The binder covers a surface of a BrnT family toxin from Burkholderiaceae that is formed by the C-terminal helix and the strands and loop beside it. Exposed nonpolar side chains run along this patch, with charged residues at its edges.

Target sequence: MRISFDPGKDVANNVKHGISLAMAAEIDWSDVMARPDTRSDYRELREIGFGFIGDRLYCVVFTQRGETFHVISLRKANMREVQDYAASY

Starting minibinder sequence: NDYENLSDEEVKEFIKEFRSKLSEMQEEVETKELTAEELEEMFEEVLGILKQAVELGELHKKFYKELDDANMQALVVARMIKKKLEELQ

This is the structural model for those sequences.
Amino acid sequence: MRISFDPGKDVANNVKHGISLAMAAEIDWSDVMARPDTRSDYRELREIGFGFIGDRLYCVVFTQRGETFHVISLRKANMREVQDYAASY
Amino acid sequence: NDYENLSDEEVKEFIKEFRSKLSEMQEEVETKELTAEELEEMFEEVLGILKQAVELGELHKKFYKELDDANMQALVVARMIKKKLEELQ
Repeated sequence: MRISFDPGKDVANNVKHGISLAMAAEIDWSDVMARPDTRSDYRELREIGFGFIGDRLYCVVFTQRGETFHVISLRKANMREVQDYAASY
Repeated sequence: NDYENLSDEEVKEFIKEFRSKLSEMQEEVETKELTAEELEEMFEEVLGILKQAVELGELHKKFYKELDDANMQALVVARMIKKKLEELQ
């Protein structure tokens, strides 16, 4: 799995969430549950995914560019998102 | 029930009970030969704990981190149960 990200977005993500976008490489992408991000103003289809780094669930926003996932944001899933993830089994 | 009016000590007791029950369920899933029916019943219990933890975390924000940790423990147990159910089918 190949990951890319914009250095400016990486800085912003670190300031906002304390997490580098480079950590998206640690996600178990084979188990990511993703859906289209239908919010307006995106020129490129973004996806919202939920996947694990270790024993914690993370929320990753990304676009697929060929064989590369271009990561836009990364943060820990909140408690409601964890509940929804578990209920989706 | 009346989660909004719980004292700090009562919330701490709920968190302790959540974590204890989740640890017991994890041990059972790891060490016992459970039927599909038993696993499904445990899964429903885990979903109930997740729902309660979310509700408590929203009402008692000083305990959000501890409830978030319990919520993640519950999700790990839910994943283990789902894996076992898939192995039986």

The 89-residue binder uses its second and third helices to meet target M79, R80, V82, Q83 and A86 on the helix, Y89 just beyond it, and F52, D55, R56 and L57 alongside. All structures and binding outcomes here are computational predictions, and none has been measured. Each trial mutates the parent, the best design up to that point, and is compared with it. Mutations always refer to the binder.

## Trial 1: V54→I

Binder V54, in helix 2, rests against target M79, R80 and Q83. Lengthening it to isoleucine is predicted to be very harmful. I54 keeps M79 and Q83 but leaves R80, and the salt bridges from binder E58 to target R80 and binder D69 to target R56 disappear. In this parent, the extra carbon may shift how the helices sit.

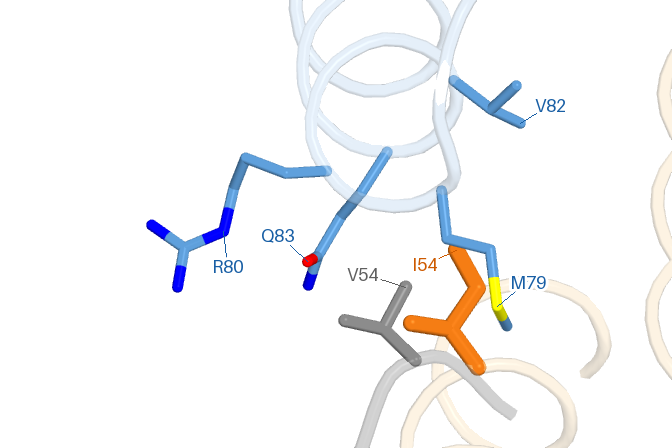
V54→I beside target M79, R80, V82 and Q83, with the old side chain gray, the new one orange and target residues blue. Throughout, dashed lines are the polar contacts of just the one model drawn; the description keeps to bonds found in a majority of the models.

## Trial 2: N71→M

N71, in helix 3, lies against target M79 and hydrogen-bonds to its backbone. The methionine variant outperforms the parent in silico and replaces it. M71 gives up the hydrogen bond but touches both M79 and V82. A flexible nonpolar chain probably suits this hydrophobic patch better than an amide, even though some neighboring contacts are lost.

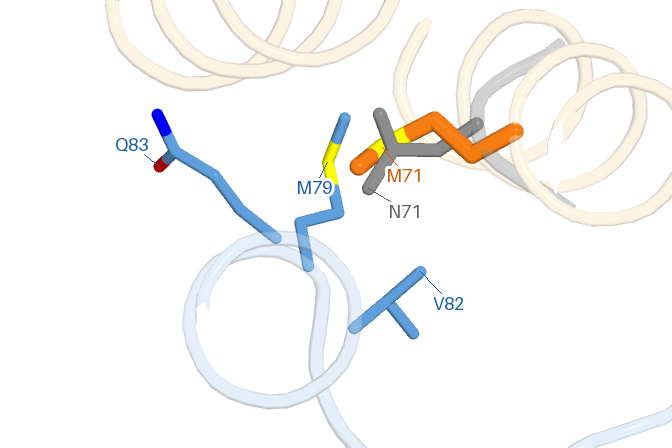
N71→M with target M79, V82 and Q83.

## Trial 3: E58→Y

Binder E58, in helix 2, forms a salt bridge with target R80. Tyrosine here is predicted to be damaging. The ring only grazes M79 and R80, so the charge pair appears to be surrendered for little new packing.

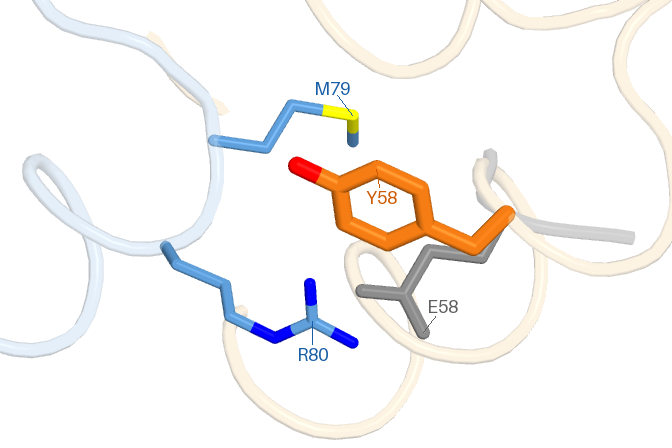
E58→Y near target M79 and R80.

## Trial 4: Y64→H + R79→Q

Both positions are in helix 3: Y64 packs against target M79 and hydrogen-bonds to its backbone, while binder R79 lies on target F52 and Y89. The double mutant is predicted to bind far more weakly. No reliable pose emerges, so its contacts cannot be read, and this trial alone cannot apportion the loss.

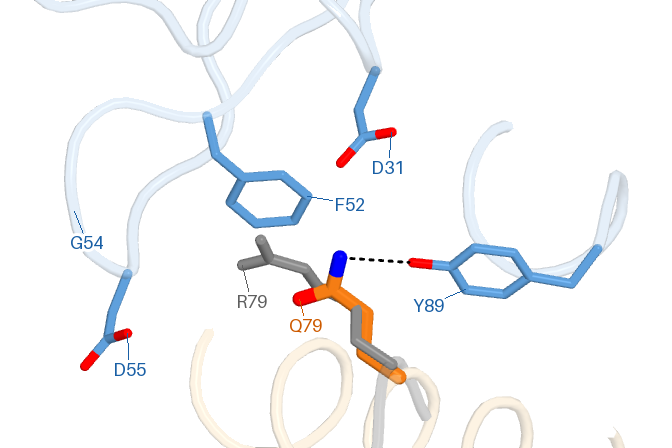
R79→Q with target D31, F52, G54, D55 and Y89.

## Trial 5: Y64→H + L67→I

Y64→H is now paired with a mutation at L67, a helix 3 residue that only brushes target M79. The pair is predicted to be harmless, without any gain, and the parent stays. Both new side chains pack on M79, though the backbone hydrogen bond is gone. Since H64 is acceptable here, suspicion for trial 4 falls on R79→Q, perhaps because glutamine covers the target's aromatic rings less well than the longer, cationic arginine.

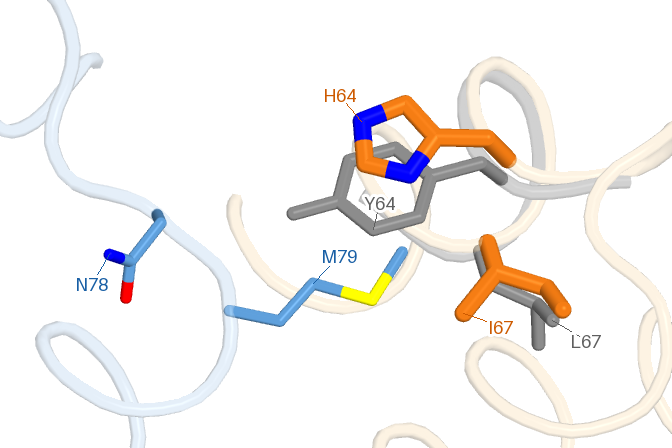
Y64→H + L67→I next to target N78 and M79.

## Trial 6: K82→I

Binder K82, late in helix 3, lies along target Y89 and hydrogen-bonds to its backbone. The isoleucine variant underperforms in silico. I82 still touches Y89 but cannot form that bond. Losing a long, polar-tipped side chain beside the target's C-terminus may outweigh the packing gained elsewhere on Q83 and A86.

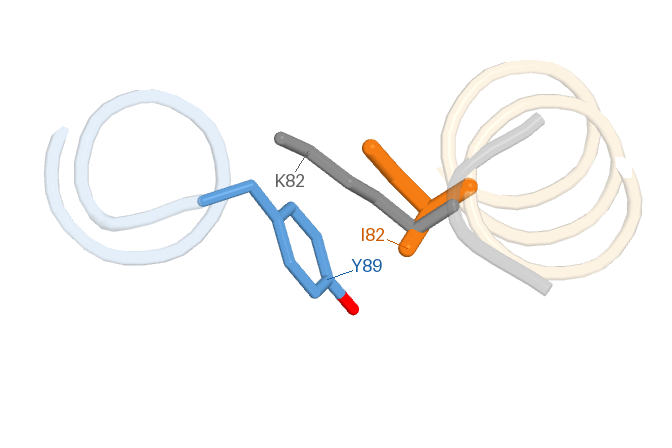
K82→I against target Y89.

## Trial 7: G57→R + Y64→F

G57, in helix 2, makes only marginal contact with target M79, the residue that binder Y64 packs against and hydrogen-bonds to. Together the mutations are predicted to be severely damaging. R57 reaches M79, but F64 has no lasting target contact, and the binder's salt bridges to target R80 and R56 from E58 and D68 break. A new one joins binder R79 to target D28. This suggests a displaced binder, possibly pushed by the bulky arginine, although the mutations are not separated here.

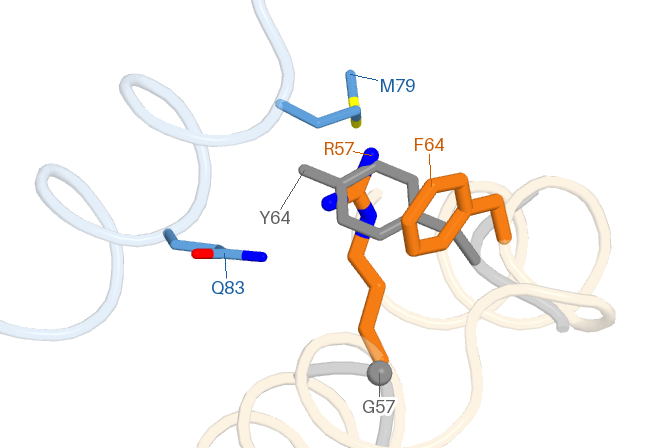
G57→R + Y64→F with target M79 and Q83, the old binder superimposed on the new pose.

## Trial 8: L50→K + E58→Q

In helix 2, L50 lightly touches target V82 and A86, and E58 pairs with target R80. This variant underperforms by a wide margin in silico, and no trustworthy complex is obtained. Placing a charge by a nonpolar patch and neutralizing a salt bridge are both plausible causes, but their shares are unknown.

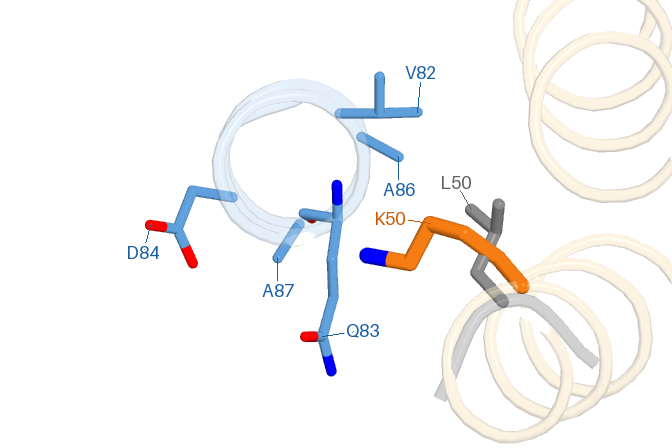
L50→K near target V82, Q83, D84, A86 and A87, the variant superimposed on the earlier design's pose.

## Trial 9: G57→L

Binder G57, at the fringe of target M79, is now changed alone. Predicted binding is much weaker with leucine. The new side chain packs on M79, but binder Y64 loses its packing there, and the E58 and D69 salt bridges to target R80 and R56 vanish. As with arginine, a large residue seems to gain its own contact by dislodging others.

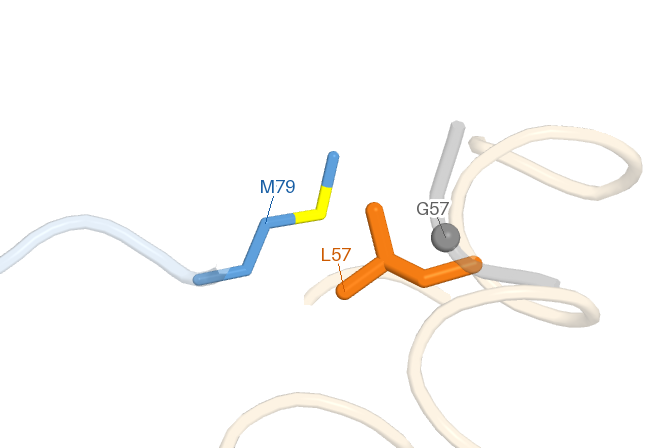
G57→L beside target M79.

## Trial 10: L67→Y

Binder L67 just skims target M79. A tyrosine in its place is predicted to be harmful. Y67 gets no better hold on M79, and binder M71 loses target V82, although binder L50 and L75 gain contacts along the target helix. The ring may disturb neighboring packing while adding nothing itself.

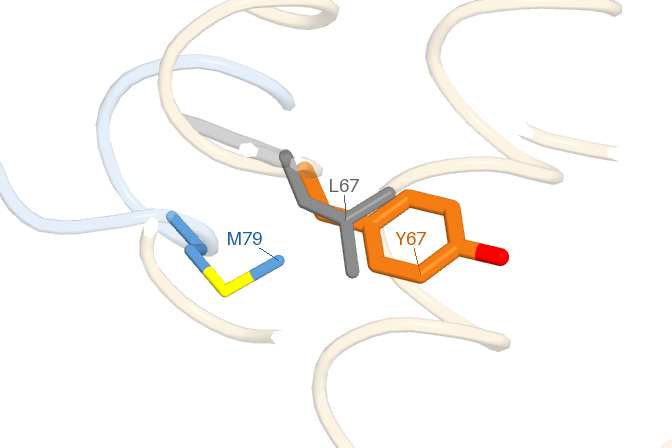
L67→Y near target M79.

## Trial 11: F43→N + M72→L

F43, in helix 2, packs against target Y89, and M72, in helix 3, against target R56 and V82. The combination is predicted to bind more weakly. N43 makes no stable contact, and binder K82 loses its hydrogen bond to Y89. L72 touches target D55 and R56, while the salt bridge from binder D69 to R56 is lost. Uncovering Y89 is a plausible cost, but neither mutation is isolated.

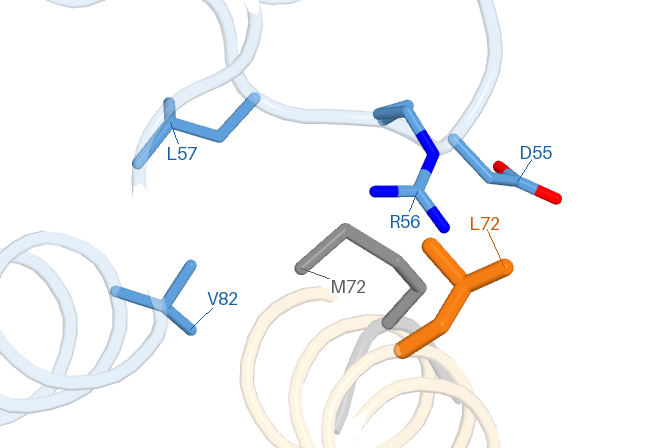
M72→L among target D55, R56, L57 and V82.

## Trial 12: L50→M + M72→V

Binder L50 sits just at the edge of target V82 and A86, while binder M72 contacts target R56 and V82. The pair is predicted to be advantageous and is carried forward as the new parent. M50 packs properly on V82 and A86, and V72 meets target D55. Binder L67 and D68 now pack on M79, and M71 extends to Q83. Longer reach at 50 and less bulk at 72 may seat the binder more snugly, though the credit cannot be divided.

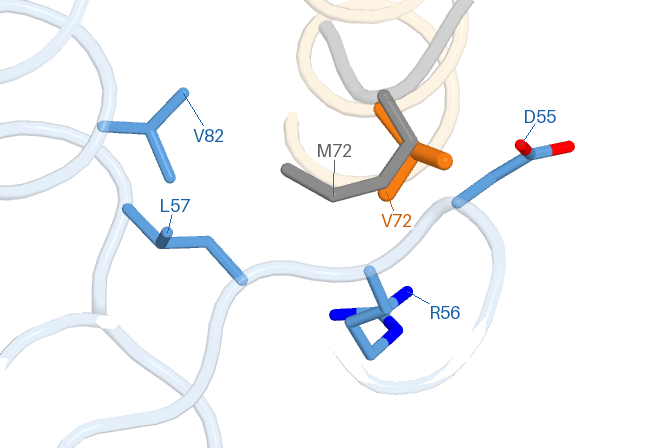
M72→V among target D55, R56, L57 and V82.

## Trial 13: Y64→F

Binder Y64 still lies on target M79 and hydrogen-bonds to its backbone. Removing the hydroxyl is predicted to be tolerated, and the parent is retained. F64 keeps the packing without the bond, as H64 did, suggesting that the ring matters more. This also points toward G57→R as the problem in trial 7, although the parent has since changed.

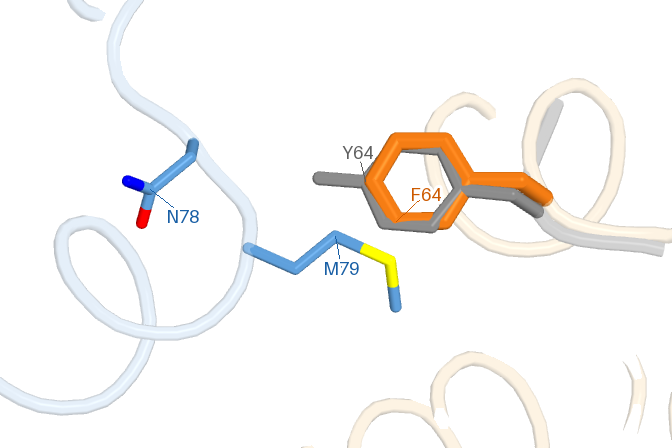
Y64→F next to target N78 and M79.

## Trial 14: M71→I

Binder M71 spans target M79, V82 and Q83. With isoleucine, the design underperforms in silico. I71 no longer reaches Q83, and binder L67, V72 and L75 lose contact with target M79, D55 and L57, respectively. A shorter, β-branched chain probably fits this site less well.

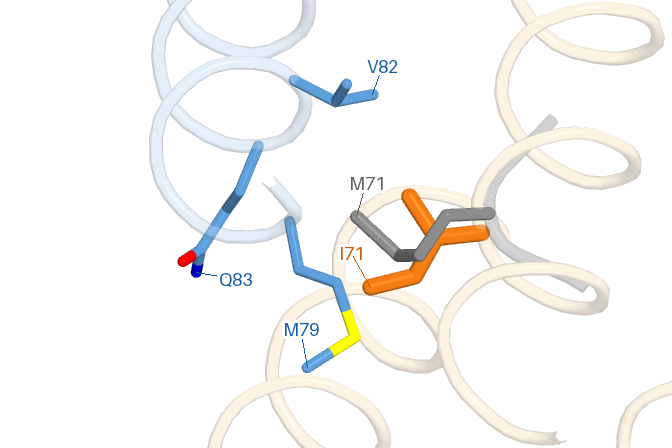
M71→I with target M79, V82 and Q83.

## Trial 15: M71→V

The same methionine, lying across target M79, V82 and Q83, is shortened to valine. This too is predicted to be damaging. V71 keeps M79 and V82, but the same contacts disappear as with isoleucine, and binder M50 picking up Q83 does not compensate. Hydrophobicity alone seems insufficient without methionine's length and flexibility.

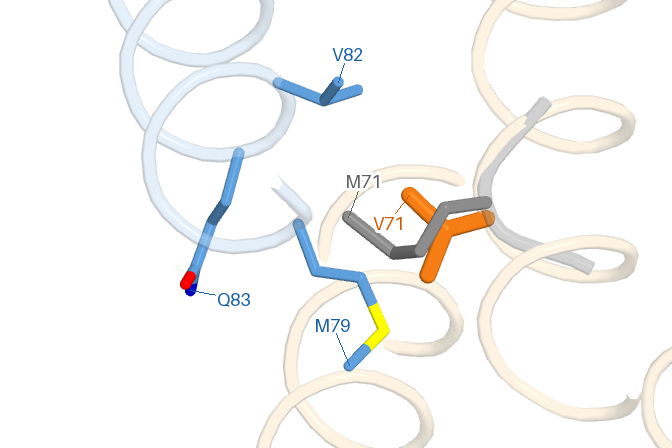
M71→V with target M79, V82 and Q83.

## Trial 16: G57→S

In the current parent, binder G57 has no persistent contact with the target. Serine is predicted to be harmless but no improvement, so it is not kept. S57 touches target M79 without costing other contacts, presumably because it is small enough to fit where leucine and arginine crowd the interface.

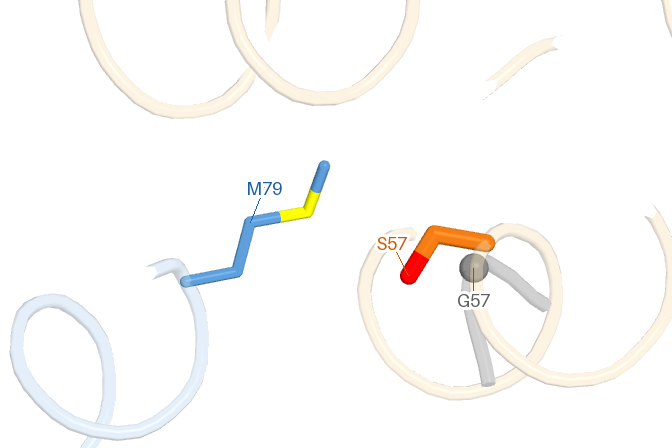
G57→S beside target M79.

## Trial 17: V54→I + K82→Y

Binder V54 contacts target M79, R80 and Q83, and binder K82 now touches target Y89 without a hydrogen bond. The double mutant performs about as well as the parent in silico and is not adopted. Both new residues keep their predecessors' partners, while binder M50 loses target V82 and binder D68 loses M79. The contrast with trial 1 suggests that the cost of I54 depends on its surroundings, or that Y82 offsets it.

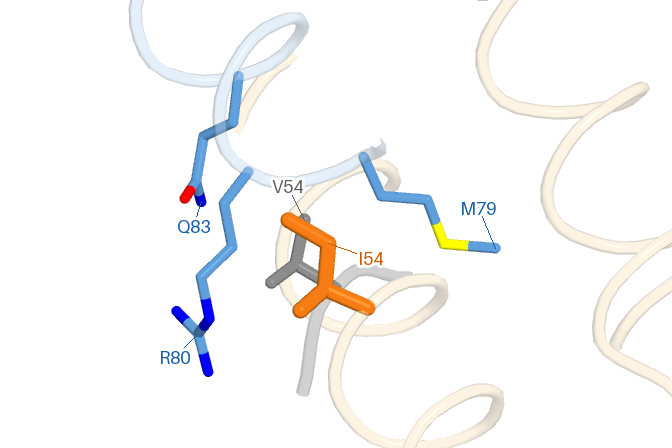
V54→I with target M79, R80 and Q83.

## Trial 18: E28→K + G57→S

Neither binder E28, in helix 1, nor G57 maintains contact with the target. Predicted binding is essentially unchanged by the pair, and the parent stands. S57 again touches target M79, while K28 stays off the interface, which likely explains why reversing its charge matters little.

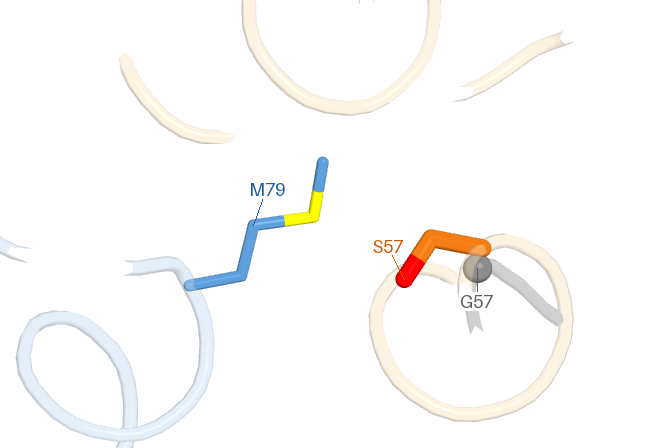
G57→S beside target M79.

## The final design

The best design is the one from trial 12, which carries L50→M + N71→M + M72→V. It far outperforms the starting binder in silico, and its interface is modeled with confidence.

Final sequence: NDYENLSDEEVKEFIKEFRSKLSEMQEEVETKELTAEELEEMFEEVLGIMKQAVELGELHKKFYKELDDAMVQALVVARMIKKKLEELQ

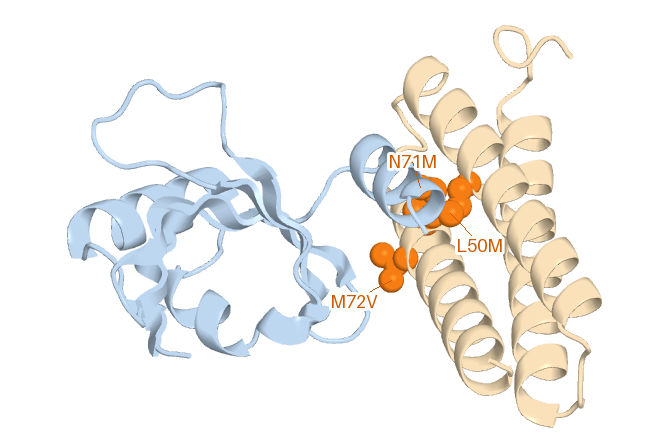
The final complex, with the target pale blue, the binder pale orange and side chains that differ from the start as orange spheres.

The predictions favor nonpolar coverage of the target helix by side chains with enough reach. Methionine at binder position 71 spans target M79, V82 and Q83 better than asparagine, isoleucine or valine. Methionine at 50, covering V82 and A86, is favored together with valine at 72. Around target M79, binder position 64 accepts several rings, and valine is the safer choice at 54.

At the edges, the predictions support keeping binder E58 opposite target R80, and F43, R79 and a long residue such as lysine at 82 around target Y89, although F43 and R79 were changed only in pairs. Binder L47 on target A86, D68 on R56, L75 on F52, L57 and V82, and V76 on D55 complete the modeled interface but were never varied.

The changes to avoid are bulk at binder position 57, where glycine or serine fits, tyrosine at 58 or 67, β-branched residues at 71 and isoleucine at 82. Lysine at 50 is also suspect. On this surface, a new contact with target M79 is not predicted to help when it displaces the surrounding packing and salt bridges.